User: The target is a bacterial ChrR-like cupin domain-containing protein.

Target sequence: MSDITETAHDATGLEGVVKIDELPWIDIGVGDNAIKVLRVCPETQQHTVLIRAPAGQVNQRHIHSGPADFYVIEGEIEYRGGTIKKGDWAYEAAGSLHEATSHPKDTLYLANIYGPVIFLKDDDSIDFILDWRSYRDMDAAARKLAAEKNNSS

Starting minibinder sequence: GVDEQIAELERRMAGNPVTLHFFQHMVRKLREEFPDDEAPLEEFIRVMFEVLDEFAEFDDKYQ

This is the structural model for those sequences.
């Protein structure tokens, strides 16, 4: 890449329209979820992702350091307080602890997340942290792996 | 070896503890999923060197 601003698929904050069908699905190491990275923004620490969760996926407890919101396109998100269904929009305030969630069906949802997300072990110690740089780097890694497979046959 | 490459990547990430935490998580996960095969981990390590090299100039501007 000869210029950091040359591609609309650069998740580091370029303006534009994202052609979602052209993006790779990425395994980010969080359960069996896959994501597409739509946007990262260093200034706001935003990462916007399309998340595909298979039926049976259970998502680990975590803390949102900043606000987050979610829109369910297909399927559902089940949590202690109920079910977020297709067409629902949900939000989480900064500093909120999310209990584990699950997906009784294959689920597709859009997430806008600001600031680091702190994933917890069962004893409430930190397991790992994700933020906009994590998603930027994973997206770049996934694109490189995909390009190498296409070239090697 | 692999442990030396992991240590070098961790050194490069020392100024970015969020990325370091995630990298360490991925190393642990790949070792757990593939305990008898280091090839997936070696592939991830190689790609991470390339990614860090590509973003080095950009990340220096945000230090």
């Amino acid at each position: 890449m000869s210029d950091i601003t040359e591609t609309a698929h650069d998740a580091t904050g370029l303006e534009g329209v994202v052609k979602i069908d052209e993006l790779p699905w990425i395994d980010i190491g969080v359960g069996d979820n896959a994501i597409k990275v739509l946007r990262v923004c260093p200034e706001t620490q935003q990462h916007t992702v399309l998340i595909r969760a298979p039926a049976g996926q259970v998502n680990q407890r975590h803390i949102h350091s900043g606000p987050a919101d979610f829109y369910v396109i297909e399927g559902e998100i089940e949590y202690r307080g109920g079910t977020i269904k297709k067409g629902d929009w949900a939000y989480e305030a900064a500093g909120s602890l999310h209990e584990a969630t699950s997906h009784p069906k294959d689920t597709l949802y859009l997430a806008n997340i600001y600031g680091p997300v702190i994933f917890l072990k069962d004893d409430d110690s930190i397991d790992f942290i994700l933020d906009w740089r994590s998603y930027r780097d994973m997206d770049a890694a996934a694109r490189k792996l995909a390009a190498e497979k296409n070239n090697s046959s | 070896g692999v442990d030396e490459q992991i240590a070098e990547l961790e050194r490069r990430m020392a100024g970015n503890p969020v990325t370091l935490h995630f990298f360490q998580h991925m190393v642990r996960k790949l070792r757990e999923e593939f305990p008898d095969d280091e090839a997936p981990l070696e592939e991830f390590i190689r790609v991470m060197f390339e990614v860090l090299d590509e973003f080095a100039e950009f990340d220096d501007k945000y230090q």

Reply: All structures and binding changes here come from a model's predictions of each variant's interface, not from measurements.

User: What does Arg28Tyr/Glu54Phe/Phe55Trp do to the starting binder?

Reply: Predicted binding is far weaker, so the starting design remains the parent. In the parent, binder Glu54 forms a salt bridge with target Lys144, binder Phe55 rests against target Arg136 and Ala140, and binder Arg28 has no lasting contact. The variant cannot be placed reliably. Losing the salt bridge or crowding the target helix could be responsible, but no mutation is isolated.

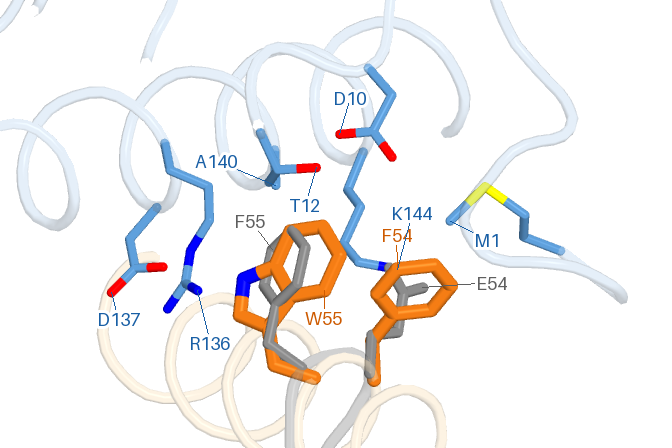
Phe55Trp and Glu54Phe are overlaid on the parent's pose, with old side chains gray, new ones orange and target residues, including Arg136, Ala140 and Lys144, blue. Each close-up shows one of several predicted models, with close polar atoms joined by dashes; the discussion ignores those that don't recur across predictions.

User: What about Met26His/Asp60Lys?

Reply: The modelled interface improves, and this becomes the parent. Binder Met26 has no steady partner, whereas His26 lies against target Asp27 and hydrogen-bonds to its backbone. Binder His21 also gains contact with target Gly29. Binder position 60 stays unengaged, so histidine's polar ring is the likelier contributor, though the step does not separate them.

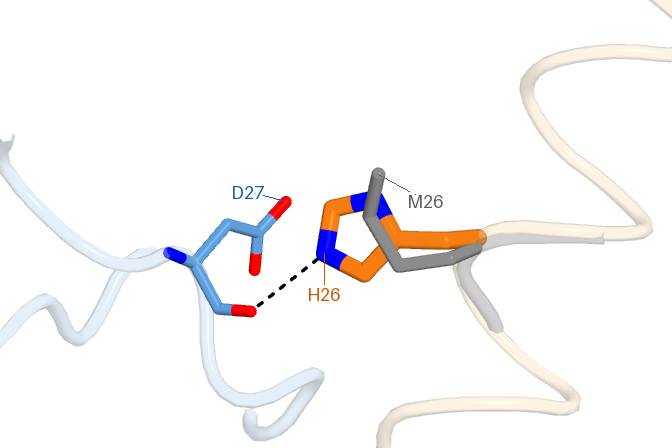
Met26His is shown beside target Asp27, with the old binder laid onto the new pose.

User: And His26Gly?

Reply: It is predicted to diminish binding sharply, so His26 stays. No dependable pose emerges. Glycine removes the side chain that reaches target Asp27, and its flexibility may also loosen the binder's second helix.

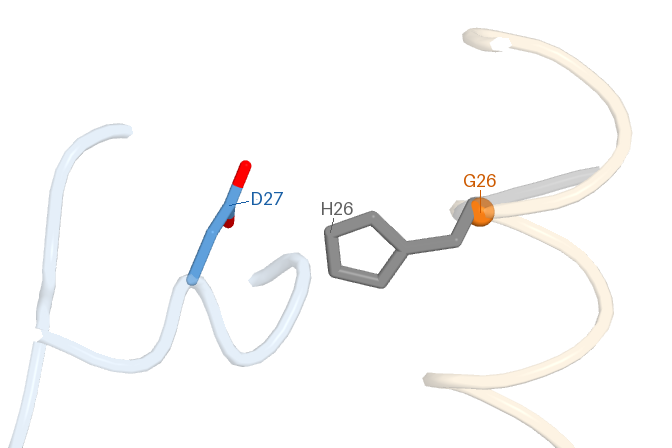
His26Gly is overlaid on the parent's pose near target Asp27.

User: How does Lys29His fare?

Reply: The modelled interface deteriorates greatly, and the parent is kept. Binder Lys29 forms a salt bridge with target Asp27. Histidine is shorter and mostly uncharged, so it probably cannot replace that pairing, although the variant's pose is too uncertain to show this.

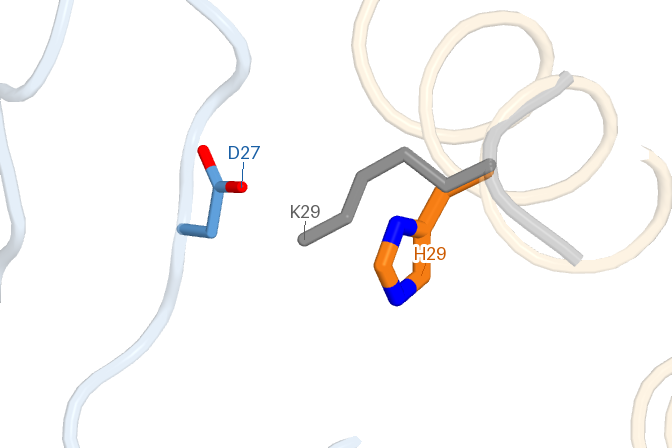
Lys29His is overlaid on the parent's pose beside target Asp27.

User: What happens with Val18Phe?

Reply: Predicted binding is stronger, and Phe18 is carried forward. In the binder's second helix, Val18 touches target Phe128, Leu130 and Ser134. Phenylalanine keeps these and also reaches target Ile28, Val30 and Met138, plausibly covering more of this largely hydrophobic patch. Binder Asn16 gains a hydrogen bond to target Asp137.

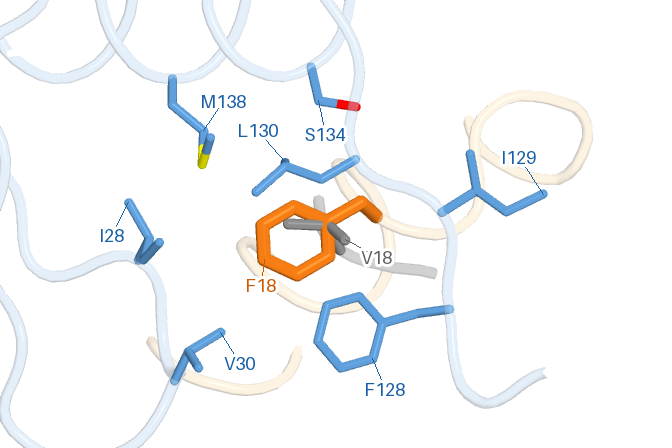
Val18Phe is shown among target Ile28, Val30, Phe128, Leu130, Ser134 and Met138.

User: What does Lys29Glu/Phe44Val do?

Reply: Predicted binding is much weaker, so neither mutation is kept. In the parent, binder Lys29 pairs with target Asp27, and binder Phe44 leans on target Leu145. The variant has no trustworthy pose. Glutamate could repel the aspartate and valine could fall short of the leucine, so either may contribute.

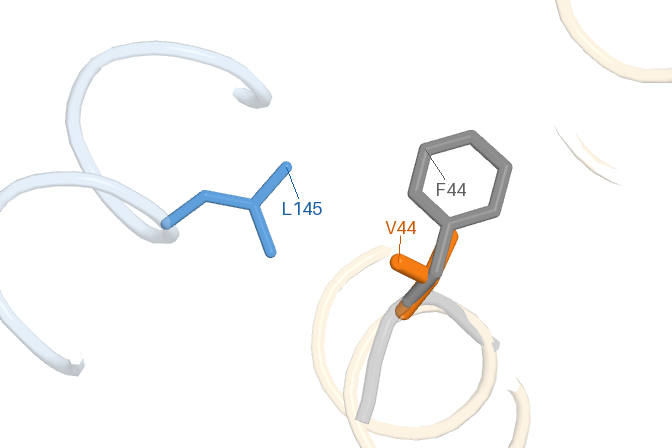
Phe44Val is overlaid on the parent's pose near target Leu145.

User: And His21Phe?

Reply: Predicted binding is essentially unchanged, and His21 stays. The binder's histidine hydrogen-bonds to the backbone of target Gly29, while phenylalanine simply rests against that residue. Ring packing may make up for the missing bond.

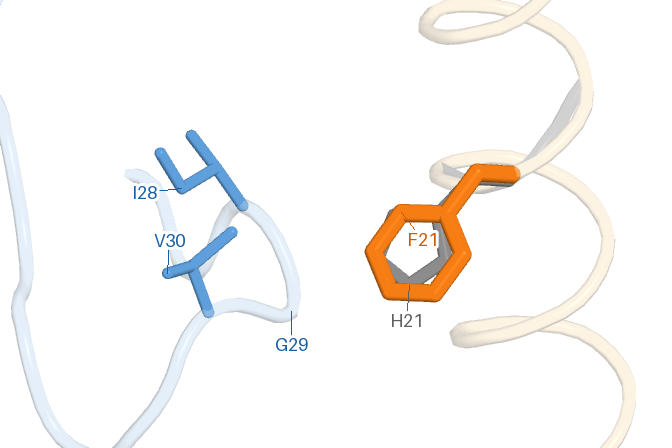
His21Phe is shown with target Ile28, Gly29 and Val30.

User: How about Phe22Leu?

Reply: The modelled interface deteriorates, so Phe22 stays. Its ring contacts target Ile28 and Met138, and leucine adds target Leu130 and Ser134. Nearby, binder Phe18 trades target Ile28 for Ile129, Asp131 and a backbone hydrogen bond to Ser134, while binder Asn16 loses its hydrogen bonds to target Ser134 and Asp137. This rearrangement may cost more than the added contacts supply.

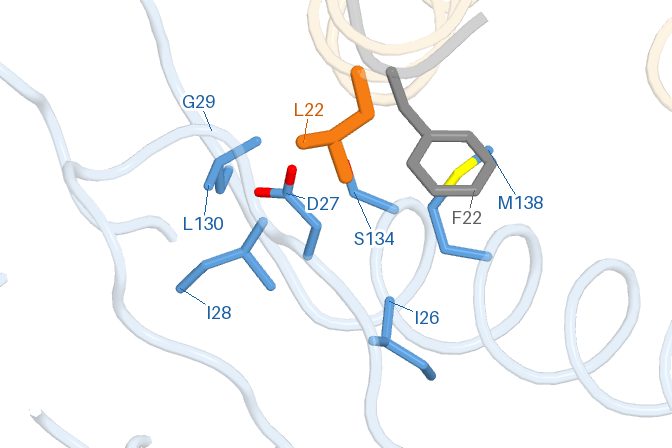
Phe22Leu is shown with target Ile28, Leu130, Ser134 and Met138.

User: What comes of Phe18Gly/Arg46Glu/Phe58Ile?

Reply: This step is predicted to boost binding and gives the new parent. Binder Gly18 gives up the ring's hydrophobic contacts but forms a backbone-to-backbone hydrogen bond with Ile129 in a target strand. Phenylalanine may help by filling space, and glycine by allowing a closer approach.

Binder Glu46 loses arginine's salt bridge to target Glu148, and binder Ile58 only grazes target His9 and Arg136, where phenylalanine met target Pro42 and Trp132. Meanwhile, binder His21, Glu43 and Tyr62 gain contact with target Phe128, Glu148 and Pro42, respectively. No mutation can take the credit alone.

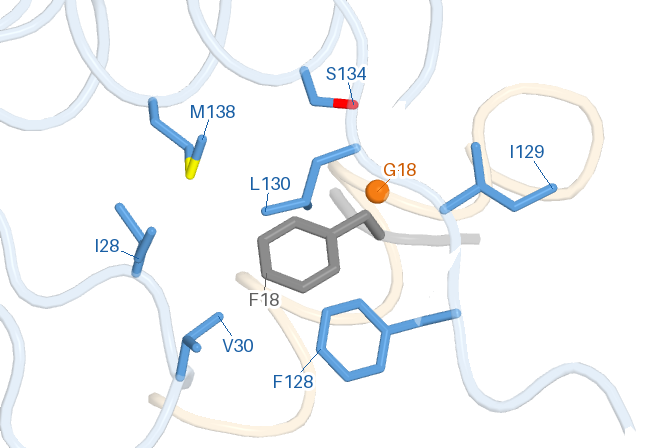
Phe18Gly is shown with target Phe128, Ile129, Leu130 and Met138.

User: What about Val47Gln?

Reply: Predicted binding is weaker, and Val47 is retained. From the binder's third helix, valine nestles against target Ala141, Lys144 and Leu145. Glutamine loses the alanine contact, and its polar amide probably suits this mostly nonpolar spot less well, even though binder Glu50 is no longer near the like-charged target Glu148.

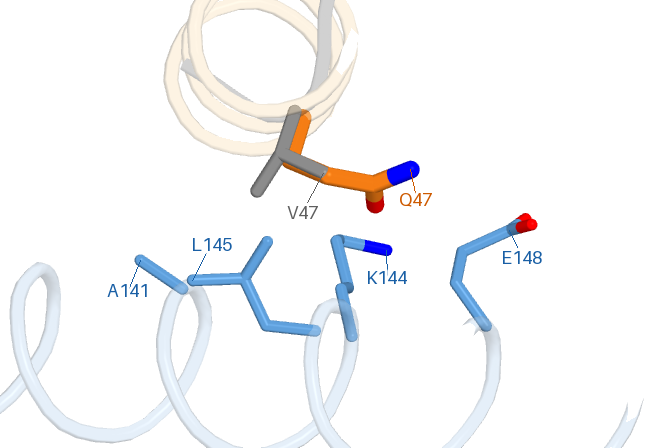
Val47Gln is shown with target Ala141, Lys144, Leu145 and Glu148.

User: And His26Gln/Glu43Val?

Reply: The modelled interface holds about level, so the parent stands. Binder Gln26 preserves the hydrogen bond to target Asp27's backbone, suggesting that this bond matters more than the ring. Binder Val43 still touches target Glu148 without repelling it, but loses target Leu145. Binder Glu46 now sits near that same glutamate, perhaps cancelling any relief.

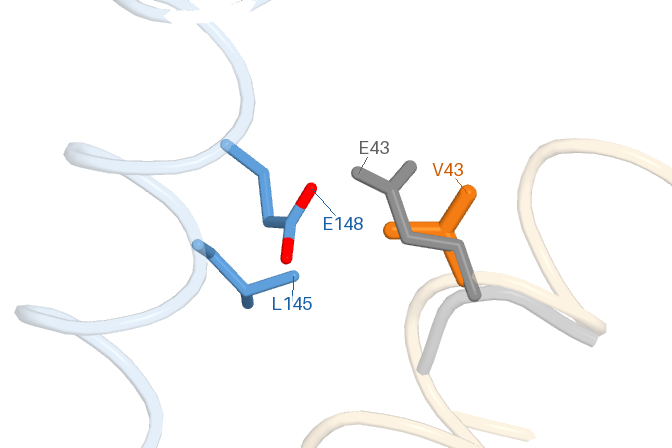
Glu43Val is shown beside target Leu145 and Glu148.

User: How does Asn16Asp/His26Phe/Phe55Trp fare?

Reply: Predicted binding is far weaker, and the parent is kept. Binder Phe26 loses histidine's hold on target Asp27 and only brushes target Leu145. Binder Asp16 keeps a faint contact with target Arg133 but not Asp137. Binder Trp55 stays on target Arg136 and swaps Ala140 for a hydrogen bond to Asp137. Binder Tyr62 leaves target Pro42 and Trp132, although binder Glu50 gains a salt bridge to target Lys144. The lost bond to target Asp27 is one plausible cause among several.

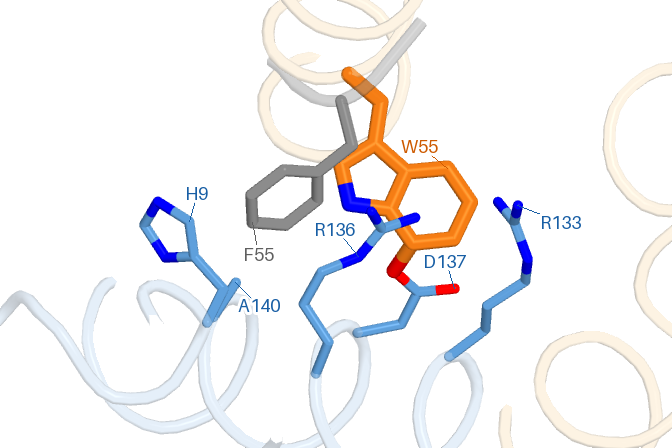
Phe55Trp is shown with target Arg133, Arg136, Asp137 and Ala140.

User: What does Gly18Asn/Thr19Glu do?

Reply: It is predicted to diminish binding greatly, so neither is adopted. Binder Asn18 touches target Ile129 and hydrogen-bonds to target Asp131, but glycine's backbone bond is gone. Binder Thr19 hydrogen-bonds to target Asp137, whereas Glu19 sets a negative charge against it. Binder Phe22 and Tyr62 also lose target Ala141 and Trp132, respectively. Both repulsion and the lost bonds may contribute.

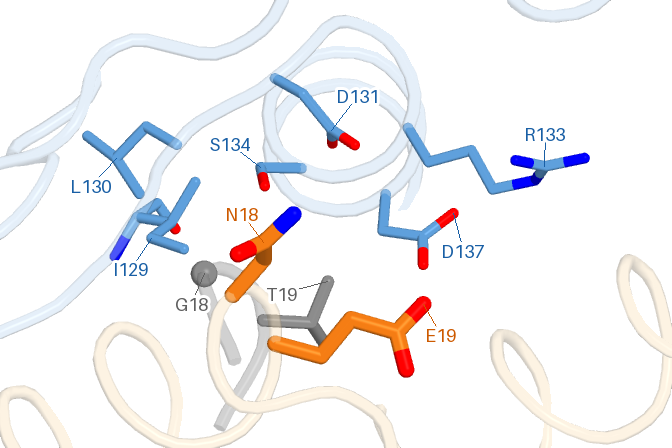
Gly18Asn and Thr19Glu are shown with target Ile129, Asp131 and Asp137.

User: And Thr19Trp/His26Tyr?

Reply: The modelled interface deteriorates severely, leaving the parent in place. Binder Trp19 lies against target Asp137 and Met138 without threonine's hydrogen bond. Binder Tyr26 merely skims target Asp27 and Leu145, without histidine's. Binder Met48 replaces Phe22 against target Ala141, and binder Glu43 and Glu50 slip off target Leu145 and Lys144. The larger rings may unsettle the fit of both helices.

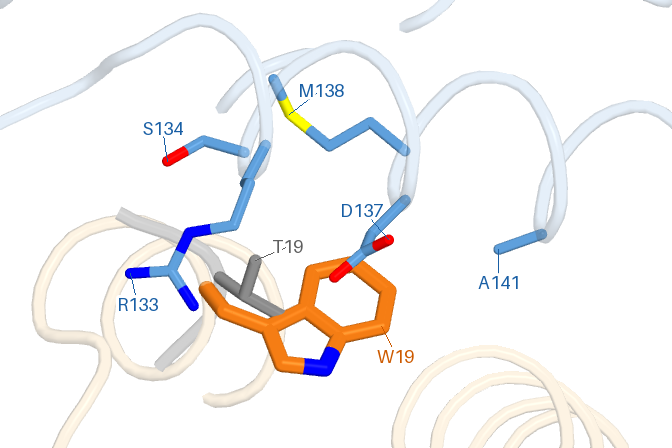
Thr19Trp is shown with target Ser134, Asp137, Met138 and Ala141.

User: What happens with Phe22Arg?

Reply: Predicted binding is much weaker, so Phe22 stays. In this parent it contacts target Met138 and Ala141. Arginine lies among target Ile28, Leu130 and Met138, probably a poor setting for a charge. Binder Gly18 and His21 lose their hydrogen bonds to the target backbone, and binder His25 no longer rests against target Asp27.

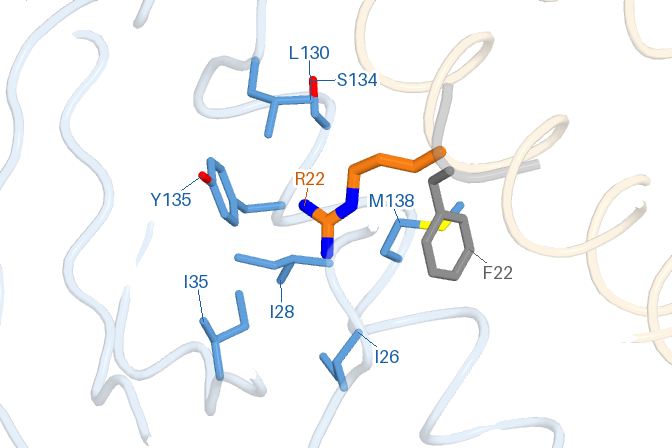
Phe22Arg is shown among target Ile28, Leu130 and Met138.

User: How about Glu43Lys/Val51Leu/Tyr62Phe?

Reply: The step is predicted to diminish binding and is not carried forward. Binder Lys43 turns repulsion with target Glu148 into a salt bridge but loses target Leu145. Binder Leu51 keeps valine's partners, target Asp137, Ala140, Ala141 and Lys144, and binder Phe62 keeps target Pro42 and Trp132. These contacts do not clearly explain the decline.

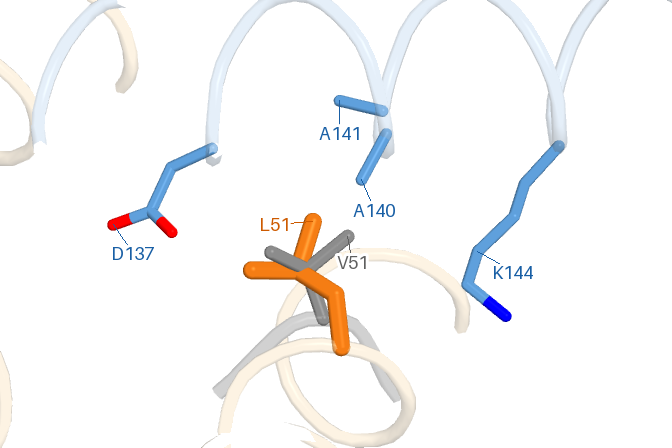
Val51Leu is shown with target Asp137, Ala140, Ala141 and Lys144.

User: What does His25Gln/Val51Leu/Phe55Asp do?

Reply: The modelled interface deteriorates sharply, and the parent stands. Binder Gln25 loses histidine's hydrogen bond to target Asp27 and its contact with Gly29, and binder His26 also lets go of that aspartate. Binder Leu51 loses target Lys144, which pairs with binder Glu50. Binder Asp55 forms a salt bridge with target Arg136, but leaves Ala140 and sits near the like-charged Asp137. The new salt bridges apparently cannot offset the combined losses.

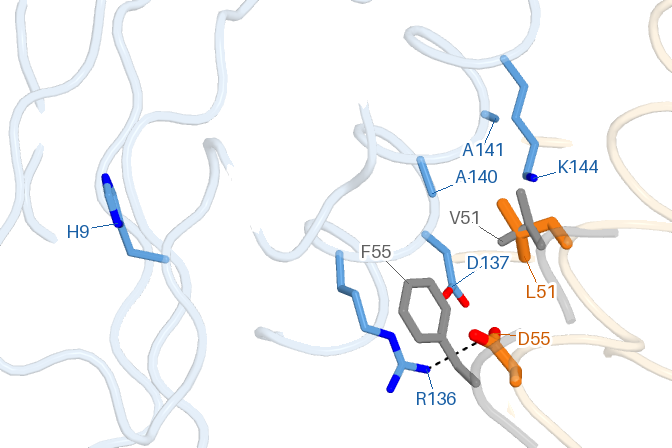
Val51Leu and Phe55Asp are shown with target Arg136, Asp137, Ala140 and Lys144.

User: And Asn16Tyr/Val47Tyr?

Reply: Predicted binding is far weaker, so neither is kept. Binder Tyr16 settles against target Arg133, which asparagine only grazes. Binder Tyr47 retains target Lys144 and Leu145 but loses Ala141, as glutamine does. Binder Glu43 leaves target Leu145, while binder Glu50 gains a salt bridge to target Lys144. Tyrosine may be too bulky for valine's niche, though its effect is not isolated.

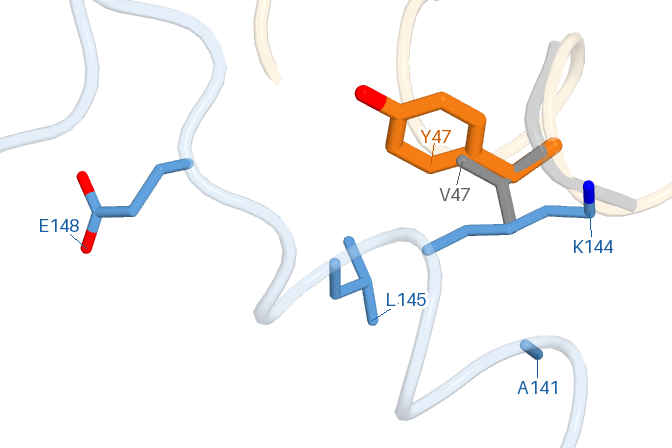
Val47Tyr is shown with target Ala141, Lys144, Leu145 and Glu148.

User: Which design ranks highest?

Reply: The one carrying Phe18Gly/Arg46Glu/Phe58Ile on top of the earlier gains. Relative to the start it is Val18Gly/Met26His/Arg46Glu/Phe58Ile/Asp60Lys, with far stronger predicted binding and a confidently modelled interface.

Its sequence: GVDEQIAELERRMAGNPGTLHFFQHHVRKLREEFPDDEAPLEEFIEVMFEVLDEFAEIDKKYQ

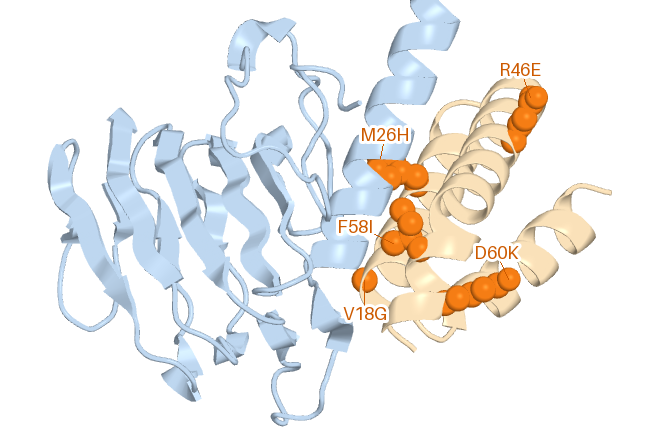
The whole complex shows the target in pale blue and the binder in pale orange, with side chains that differ from the start as orange spheres.

User: What does this target want from a binder?

Reply: At the target loop around Asp27, the predictions favor polar partners from the binder's second helix: a positive Lys29, His25, and a hydrogen-bond donor such as histidine or glutamine at 26. Binder position 21 accepts histidine or phenylalanine. At binder position 18, phenylalanine beats valine, but the best design uses glycine to bond with the target strand's backbone. Beside it, the small, polar binder Thr19 suits target Asp137, and binder Phe22 outperforms leucine and especially arginine against target Met138.

Along the target helix, they favor compact binder Val47 and Val51 around target Ala141, flanked by binder Phe44 and Phe55. Binder Glu54 and Asp59 supply salt bridges to target Lys144 and Arg136, and binder Tyr62 covers target Pro42 and Trp132. Of this group, only Val47 is tested alone.

On the binder, the predictions argue against glycine at 26, histidine at 29, arginine at 22 and glutamine at 47. Less certainly, because the mutations come in combination, they disfavor large aromatic rings at 19, 26 and 47, and acidic side chains facing target Asp27 or Asp137.